A minibinder against a Bacillaceae isochorismatase

The target is an isochorismatase from Bacillaceae.

Target sequence: MLSDKKAVLFIDVFNTFDFPGGEKLLANTKEILPNWEKLRKKAKENDWPVIFVNDHYGIWQDNFKKIADYCRNEENQEIIDSMMPHEDDYFLLKPKHSAFFQTSLPSLLKELDCNHVIFAGVAGNICVVFSANDAHMREFKLDVPKNCVASNTKEQNEDALRVIETTLSANTDPI

Starting binder: GPTLEDFKAEFDRYMAGEDPEESLERMYDIIDQISEDEAIDMHLAAMKEGDDELALMVLQSIMYVLERKNN

Predicted structure:
């Protein structure tokens, strides 16, 4: 039988936050940044693959440094610089909201023998819930720690986590 | 253009088992008639109303329409 090996997925953590409501998302993301750092440390301690799946911003060269440079500004640099992938981390580009849609993620998870995914990132009520739905439909075991996802508002985040926990059968316990 | 109320009417028919293949296709047609941004707004509106199964059906319809456009 397949192992219960976990993979940690960071969704859209390279983000401009330059859109209506983005300043609220930025603030909420800063609050959870220490939890993302804790999750990465936990992943290293447990030898769990860490996979970044990010919007391309028109930069398809599969170069996270170029995307990080495009996203970085005075307001978000703490997040961008903290979340630079390590040498052993994976970085994938996504064309749409779901991390599974027309990406290498399904093939990579199979190659890594991972059947349990831990979601972190933004926005909880858009890219994270879309990705969690695809993972659920593909029969992955799901963790979506509530202190590792953010949305423009706390209420929107709570709504997303409710759907994720109750309808997608995810474990939303904080890390 | 079609609205969340239009989508919900088809969703209710689908959930009731009234011609489910036709109701499902009409939900897909509604999503196909609007922009991606409008479809995301529809999903967010359903989630805000607390209708979790409706919100998921909107989400799943968005992904299905995207997939068939790319096939």
């Amino acid at each position: 039988m397949l192992s219960d090996k976990k993979a940690v997925l960071f969704i859209d953590v390279f983000n401009t936050f330059d859109f209506p409501g983005g300043e609220k998302l930025l603030a909420n993301t800063k609050e959870i940044l220490p939890n993302w750092e804790k999750l990465r440390k936990k992943a290293k301690e447990n030898d769990w693959p860490v996979i970044f799946v990010n919007d391309h911003y028109g930069i398809w060269q599969d170069n996270f440094k170029k995307i990080a440079d495009y996203c970085r500004n005075e307001e978000n640099q703490e997040i961008i610089d903290s979340m630079m992938p390590h040498e052993d981390d994976y970085f994938l580009l996504k064309p749409k909201h779901s991390a599974f849609f027309q990406t290498s993620l399904p093939s990579l998870l199979k190659e890594l023998d991972c059947n349990h995914v831990i979601f972190a990132g933004v926005a909880g009520n858009i890219c994270v819930v879309f990705s969690a739905n695809d993972a659920h439909m593909r029969e992955f075991k799901l963790d979506v720690p509530k202190n590792c996802v953010a949305s423009n508002t706390k209420e929107q985040n709570e709504d997303a986590l409710r759907v994720i926990e109750t309808t997608l059968s995810a474990n939303t316990d904080p890390i | 253009g079609p609205t969340l109320e239009d989508f919900k009417a088809e969703f209710d028919r689908y959930m009731a088992g009234e011609d489910p293949e036709e109701s499902l296709e009409r939900m897909y047609d509604i999503i196909d008639q609007i922009s991606e941004d409008e479809a995301i707004d529809m999903h967010l509106a359903a989630m805000k109303e607390g209708d979790d199964e409706l919100a998921l059906m909107v989400l799943q319809s968005i992904m299905y329409v995207l997939e068939r456009k790319n096939n």

All structures and effects on binding are computed rather than measured, and reflect how a prediction model judges the interface.

The first trial makes the mutation Leu44Tyr in helix 3 of the binder, where the leucine rests against the target's loop residue Asn125. It leaves a much weaker predicted binder than the starting design, which remains the baseline. The model cannot place the variant reliably. One possibility is that the hydroxyl at the tip of the ring is poorly accommodated beside this loop.

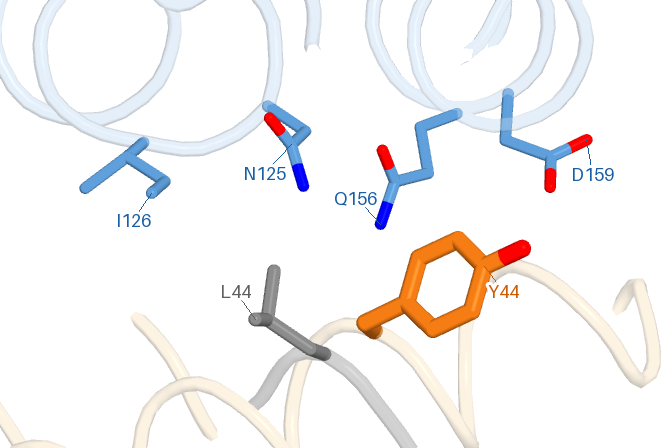
Leu44Tyr beside target Asn125, Ile126, Gln156 and Asp159, with the old side chain gray, the new one orange and the target's residues blue. Here and below, any dashes link polar atoms that lie close in one sampled model; the text follows the consensus of the predictions, so the two can differ.

Leu56Ala, in helix 4, shortens a side chain that lies against Val163, Thr167 and Leu168 of the target. Predicted binding deteriorates sharply, and the leucine stays. No trustworthy arrangement of the complex emerges, probably because a methyl group cannot cover this largely nonpolar patch.

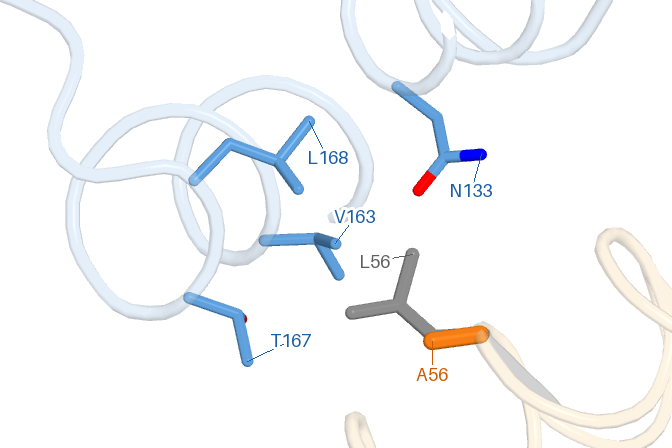
Leu56Ala, overlaid on the baseline pose, with target Asn133, Val163, Thr167 and Leu168.

The next trial pairs Leu59Phe with Ile62Phe in helix 4. Leu59 touches the target's Val129, Phe130 and Asn133, and Ile62 also meets Phe130. Calculations indicate that the pair strongly disfavors complex formation, and it is dropped. The binder's placement becomes uncertain. The rings may crowd the target helix, though neither can be blamed individually.

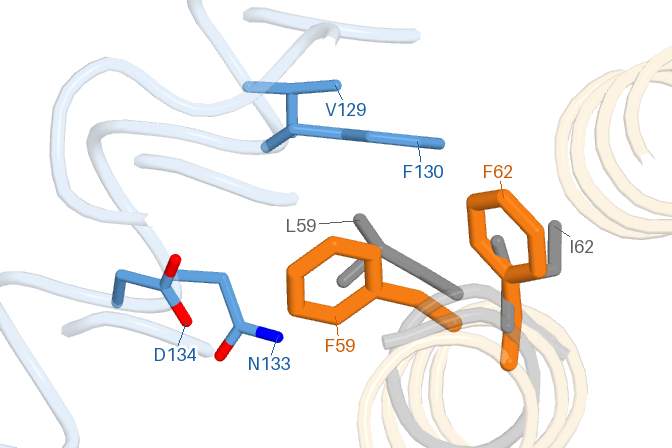
Leu59Phe and Ile62Phe with target Val129, Phe130, Asn133 and Asp134.

Met63Ile alters a helix 4 residue that contacts the target's Phe101 and Phe130. The resulting binder is predicted to be far weaker, so methionine is retained. There is no dependable pose to inspect, but a long, flexible methionine plausibly fits against these rings in a way that the shorter, branched isoleucine cannot.

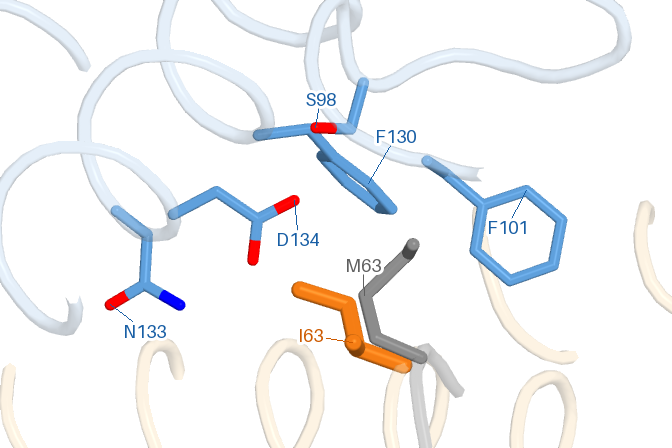
Met63Ile with target Ser98, Phe101, Phe130, Asn133 and Asp134.

Leu59Ile changes only the branching of the side chain facing the target's Val129, Phe130 and Asn133. Modelled binding improves, and this variant becomes the baseline. Isoleucine keeps the same partners, while the binder's Leu56 gains contact with Asn133. The new shape may let helix 4 settle more snugly without adding bulk.

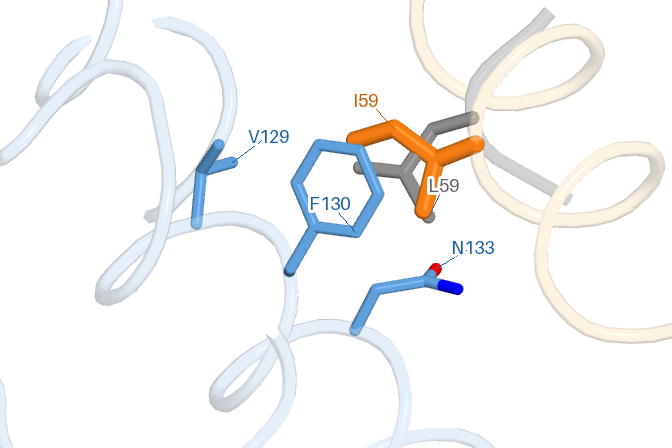
Leu59Ile with target Val129, Phe130 and Asn133.

Leu44Phe and Glu53Lys are tried together. Leu44 sits against the target's Asn125, whereas Glu53, in helix 4, has no consistent partner. The calculations indicate that the pair favors complex formation, and both are carried forward. Phe44 now lies against target Ile126, and Lys53 only grazes Thr167. The binder's Asp52 gains packing against Arg162 and a hydrogen bond to Thr166, although its Met47 loses Asn125 and its Leu56 loses Val163. A ring without tyrosine's hydroxyl may suit the nonpolar Ile126, but the trial does not separate the contributions of the two mutations.

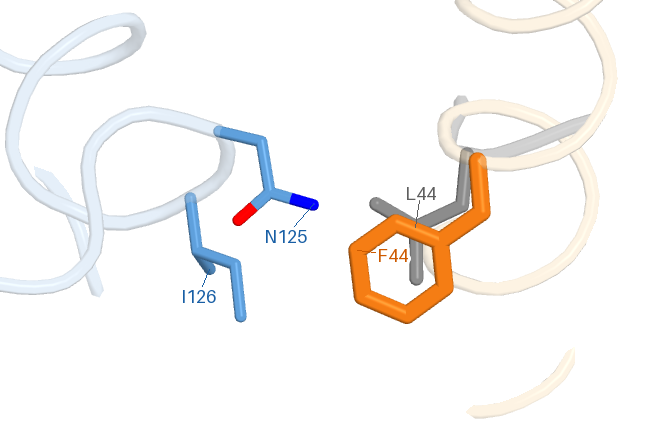
Leu44Phe with target Asn125 and Ile126.

Ile40Val is combined with Ala55Glu. Ile40, in helix 3, contacts the target's His97 and Phe130, and Ala55, in helix 4, just brushes Val163. Together they leave a much weaker predicted binder and are discarded. The model finds no convincing way to seat it. Reduced coverage of Phe130, a charge beside nonpolar Val163, or both could be responsible.

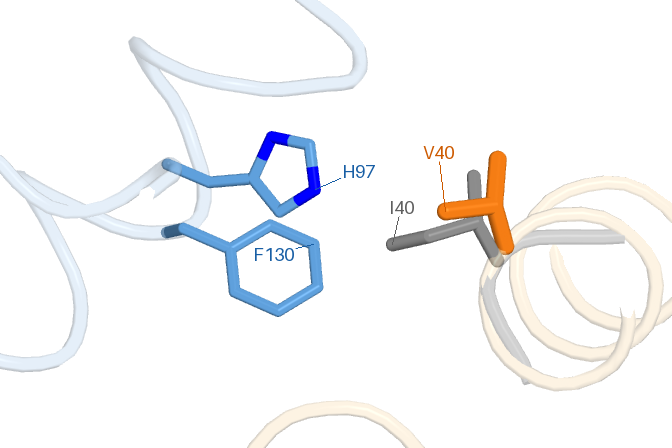
Ile40Val, overlaid on the baseline pose, with target His97 and Phe130.

Phe44Met and Glu67Pro replace residues that rest on the target's Ile126 and Phe101, respectively. Computed binding deteriorates greatly, and the baseline stands. The geometry of the complex is unresolved. Proline lacks the backbone amide hydrogen needed within a helix and may distort helix 4, so the result says little about methionine alone.

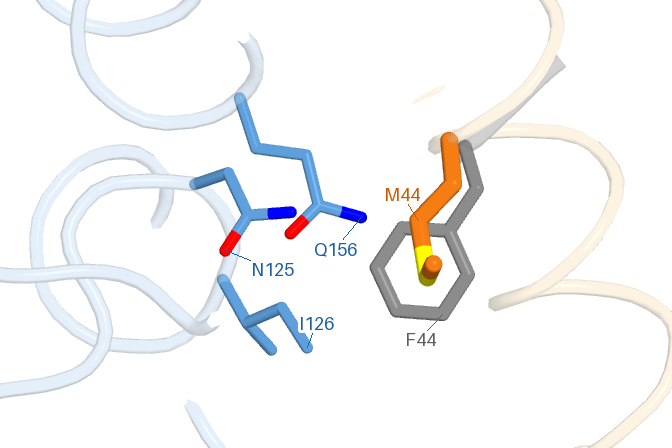
Phe44Met with target Asn125, Ile126 and Gln156.

Glu36Val removes the helix 3 carboxylate that forms a salt bridge with the target's Lys96. By calculation, it strongly disfavors complex formation and is not kept. Valine makes only glancing contact with target His97. Some contacts are gained elsewhere, including binder Gln60 with target Met137, but the binder's Ile40 loses Phe130 and its Met47 loses Val163. The salt bridge may help hold helix 3 in register.

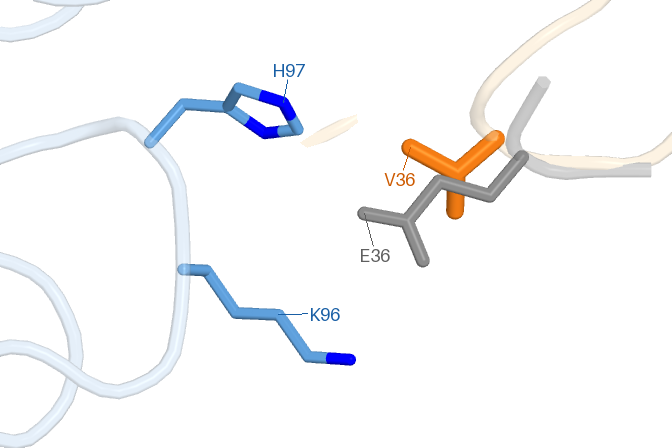
Glu36Val with target Lys96 and His97.

Tyr64Thr changes a helix 4 residue with no lasting contact with the target. It leaves a binder predicted to be about equally good, and the baseline keeps tyrosine. Threonine makes no steady contact either, which likely explains why so different a side chain is tolerated.

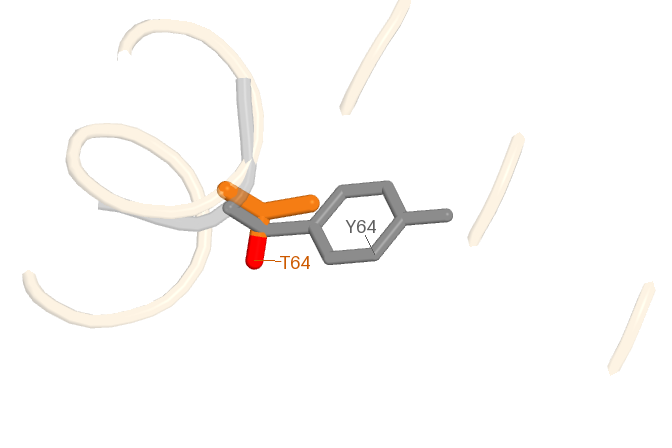
Tyr64Thr, with no target residue close enough to be drawn.

Ser23Thr adds a methyl group in helix 2, at another position without a regular partner on the target. Predicted binding remains comparable, and the mutation is not adopted. Thr23 stays clear of the interface, and a new contact between binder Met63 and target Ser98 brings no evident benefit.

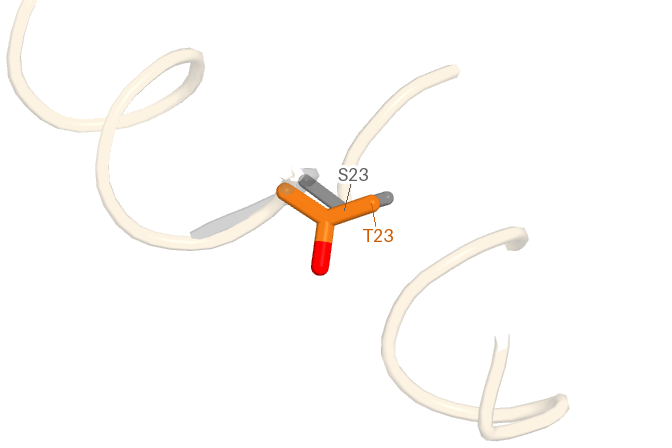
Ser23Thr, with no target residue near enough to appear.

His43Leu replaces a helix 3 residue that hydrogen bonds to the backbone of target Asn125 and leans on Phe130. Calculations indicate that it favors complex formation, making this the new baseline. Leucine gives up the hydrogen bond but keeps Phe130. The binder's Phe44 gains Asn125 and its Ala55 gains Val163, while its Ile40 loses His97. Nonpolar packing seems to be worth more here than a hydrogen bond that requires partly burying a polar ring.

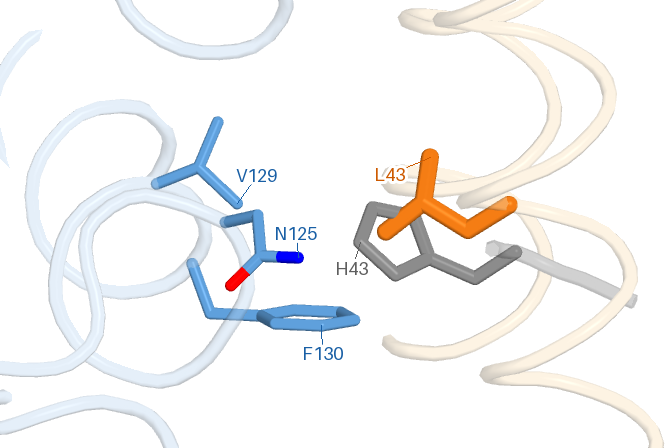
His43Leu with target Asn125, Val129 and Phe130.

Phe44Trp enlarges the ring that now touches both Asn125 and Ile126 of the target. The binder is expected to be about as strong as before, so phenylalanine stays. Tryptophan preserves the packing and adds a hydrogen bond to the Asn125 backbone, perhaps only repaying the cost of taking those groups out of water. Its tolerance suggests that size alone was not tyrosine's problem, although the baseline has since changed.

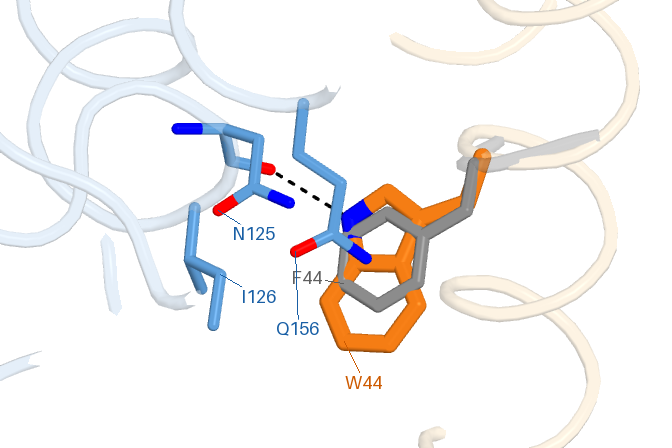
Phe44Trp with target Asn125, Ile126 and Gln156.

Glu36Lys reverses the charge of the residue paired with the target's Lys96. Modelled binding deteriorates, and glutamate is retained. The new lysine puts positive charge close to Lys96. Both replacements at this position sacrifice the salt bridge, the likely common cause, though the contacts do not explain why valine cost more on its earlier baseline.

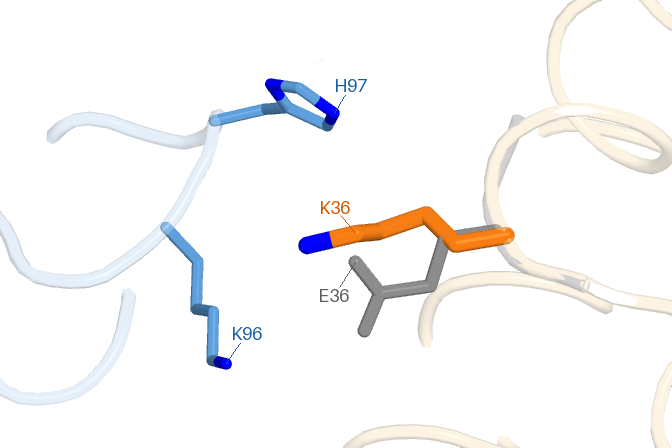
Glu36Lys with target Lys96 and His97.

Leu66Ile reshapes a side chain late in helix 4 that touches the target's Lys96 and Phe101. The calculations find it roughly neutral toward complex formation, and the baseline is unchanged. Isoleucine keeps Phe101 but no longer reaches Lys96, suggesting that packing against the lysine contributes little here.

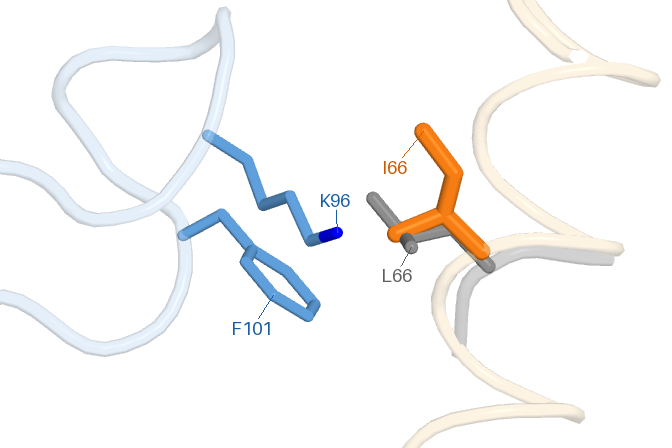
Leu66Ile with target Lys96 and Phe101.

Asp52Tyr replaces a helix 4 residue that forms a salt bridge with target Arg162, hydrogen bonds to Thr166 and packs against Arg162 and Val163. It leaves a weaker predicted binder and is set aside. Tyrosine retains the packing but neither polar interaction. The binder's Met47 also loses a backbone hydrogen bond to Arg162, and its Ala55 loses Val163. A small carboxylate appears to organize this polar edge better than a bulky ring.

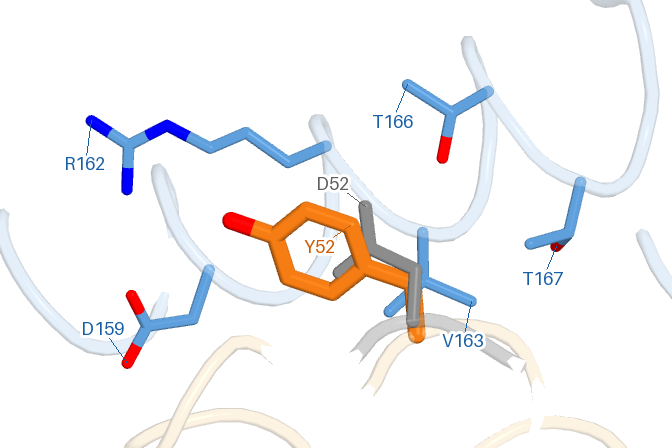
Asp52Tyr with target Asp159, Arg162, Val163, Thr166 and Thr167.

Leu56Gln is paired with Asn70Gln. Leu56 lies against the target's Thr167 and Leu168, and Asn70, near the binder's C terminus, meets Phe101. Predicted binding deteriorates steeply, and neither mutation is kept. Gln70 reaches Lys96 and Gln102 as well as Phe101, but Gln56 touches only Thr167. The loss of nonpolar contact with Leu168 would fit the earlier alanine result, though this trial does not isolate it.

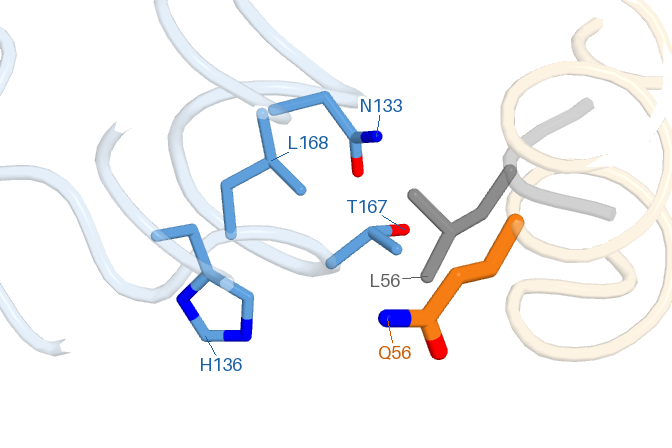
Leu56Gln with target Asn133, His136, Thr167 and Leu168.

Phe44Asn and Met47Trp are introduced together in helix 3. Phe44 covers the target's Asn125 and Ile126, while Met47 contacts Asn125, Asp159, Ala160 and Val163 and makes a backbone hydrogen bond with Arg162. Calculations indicate that the pair strongly disfavors complex formation, and the baseline holds. Asn44 hydrogen bonds to Asn125 but abandons Ile126. Trp47 loses Asn125 and Arg162, and the binder's Asp52 loses its bond to Thr166. Lost nonpolar coverage and an oversized ring could both contribute.

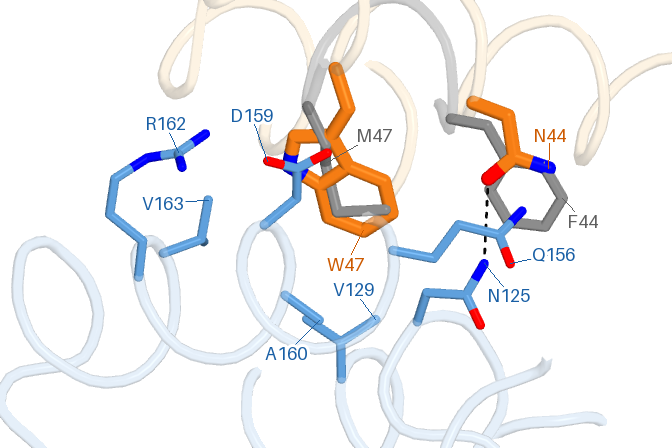
Met47Trp and Phe44Asn with target Asn125, Val129, Gln156, Asp159, Ala160, Arg162 and Val163.

The best design overall carries His43Leu, Leu44Phe, Glu53Lys and Leu59Ile. It is predicted to bind far better than the starting design, with a confidently modelled interface.

Final binder: GPTLEDFKAEFDRYMAGEDPEESLERMYDIIDQISEDEAIDMLFAAMKEGDDKLALMVIQSIMYVLERKNN

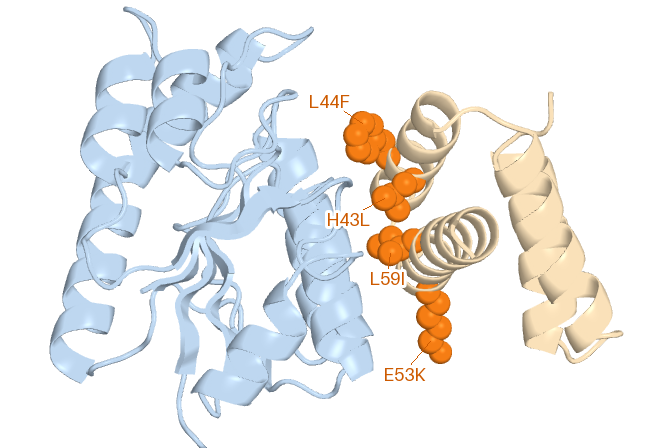
The final complex, with the target pale blue, the binder pale orange and side chains that differ from the start shown as orange spheres.

The predictions favor a closely fitted nonpolar center around the target's Phe130, supplied by binder Ile40, Leu43, Ile59, Ile62 and Met63. Shape matters there: isoleucine is preferred to leucine at 59, and methionine to isoleucine at 63. Around this center, the favored binder has phenylalanine or tryptophan at 44 against target Asn125 and Ile126, leucine at 56 against Thr167 and Leu168, and leucine or isoleucine at 66 against Phe101. Its Met47 and Ala55 cover target Val163, although they were changed only alongside other residues. At the edges, the predictions favor acidic side chains, with binder Glu36 facing target Lys96 and binder Asp52 facing Arg162 and Thr166.

They argue against giving up either salt bridge, shrinking position 56 or placing tyrosine at 44. Less certainly, since the evidence comes from paired mutations, they discourage large rings at 47, 59 and 62, polar side chains in the nonpolar patches, and proline in helix 4. An extra hydrogen bond is no guarantee of a predicted gain, and the changes tried away from the interface, at 23 and 64, make little difference.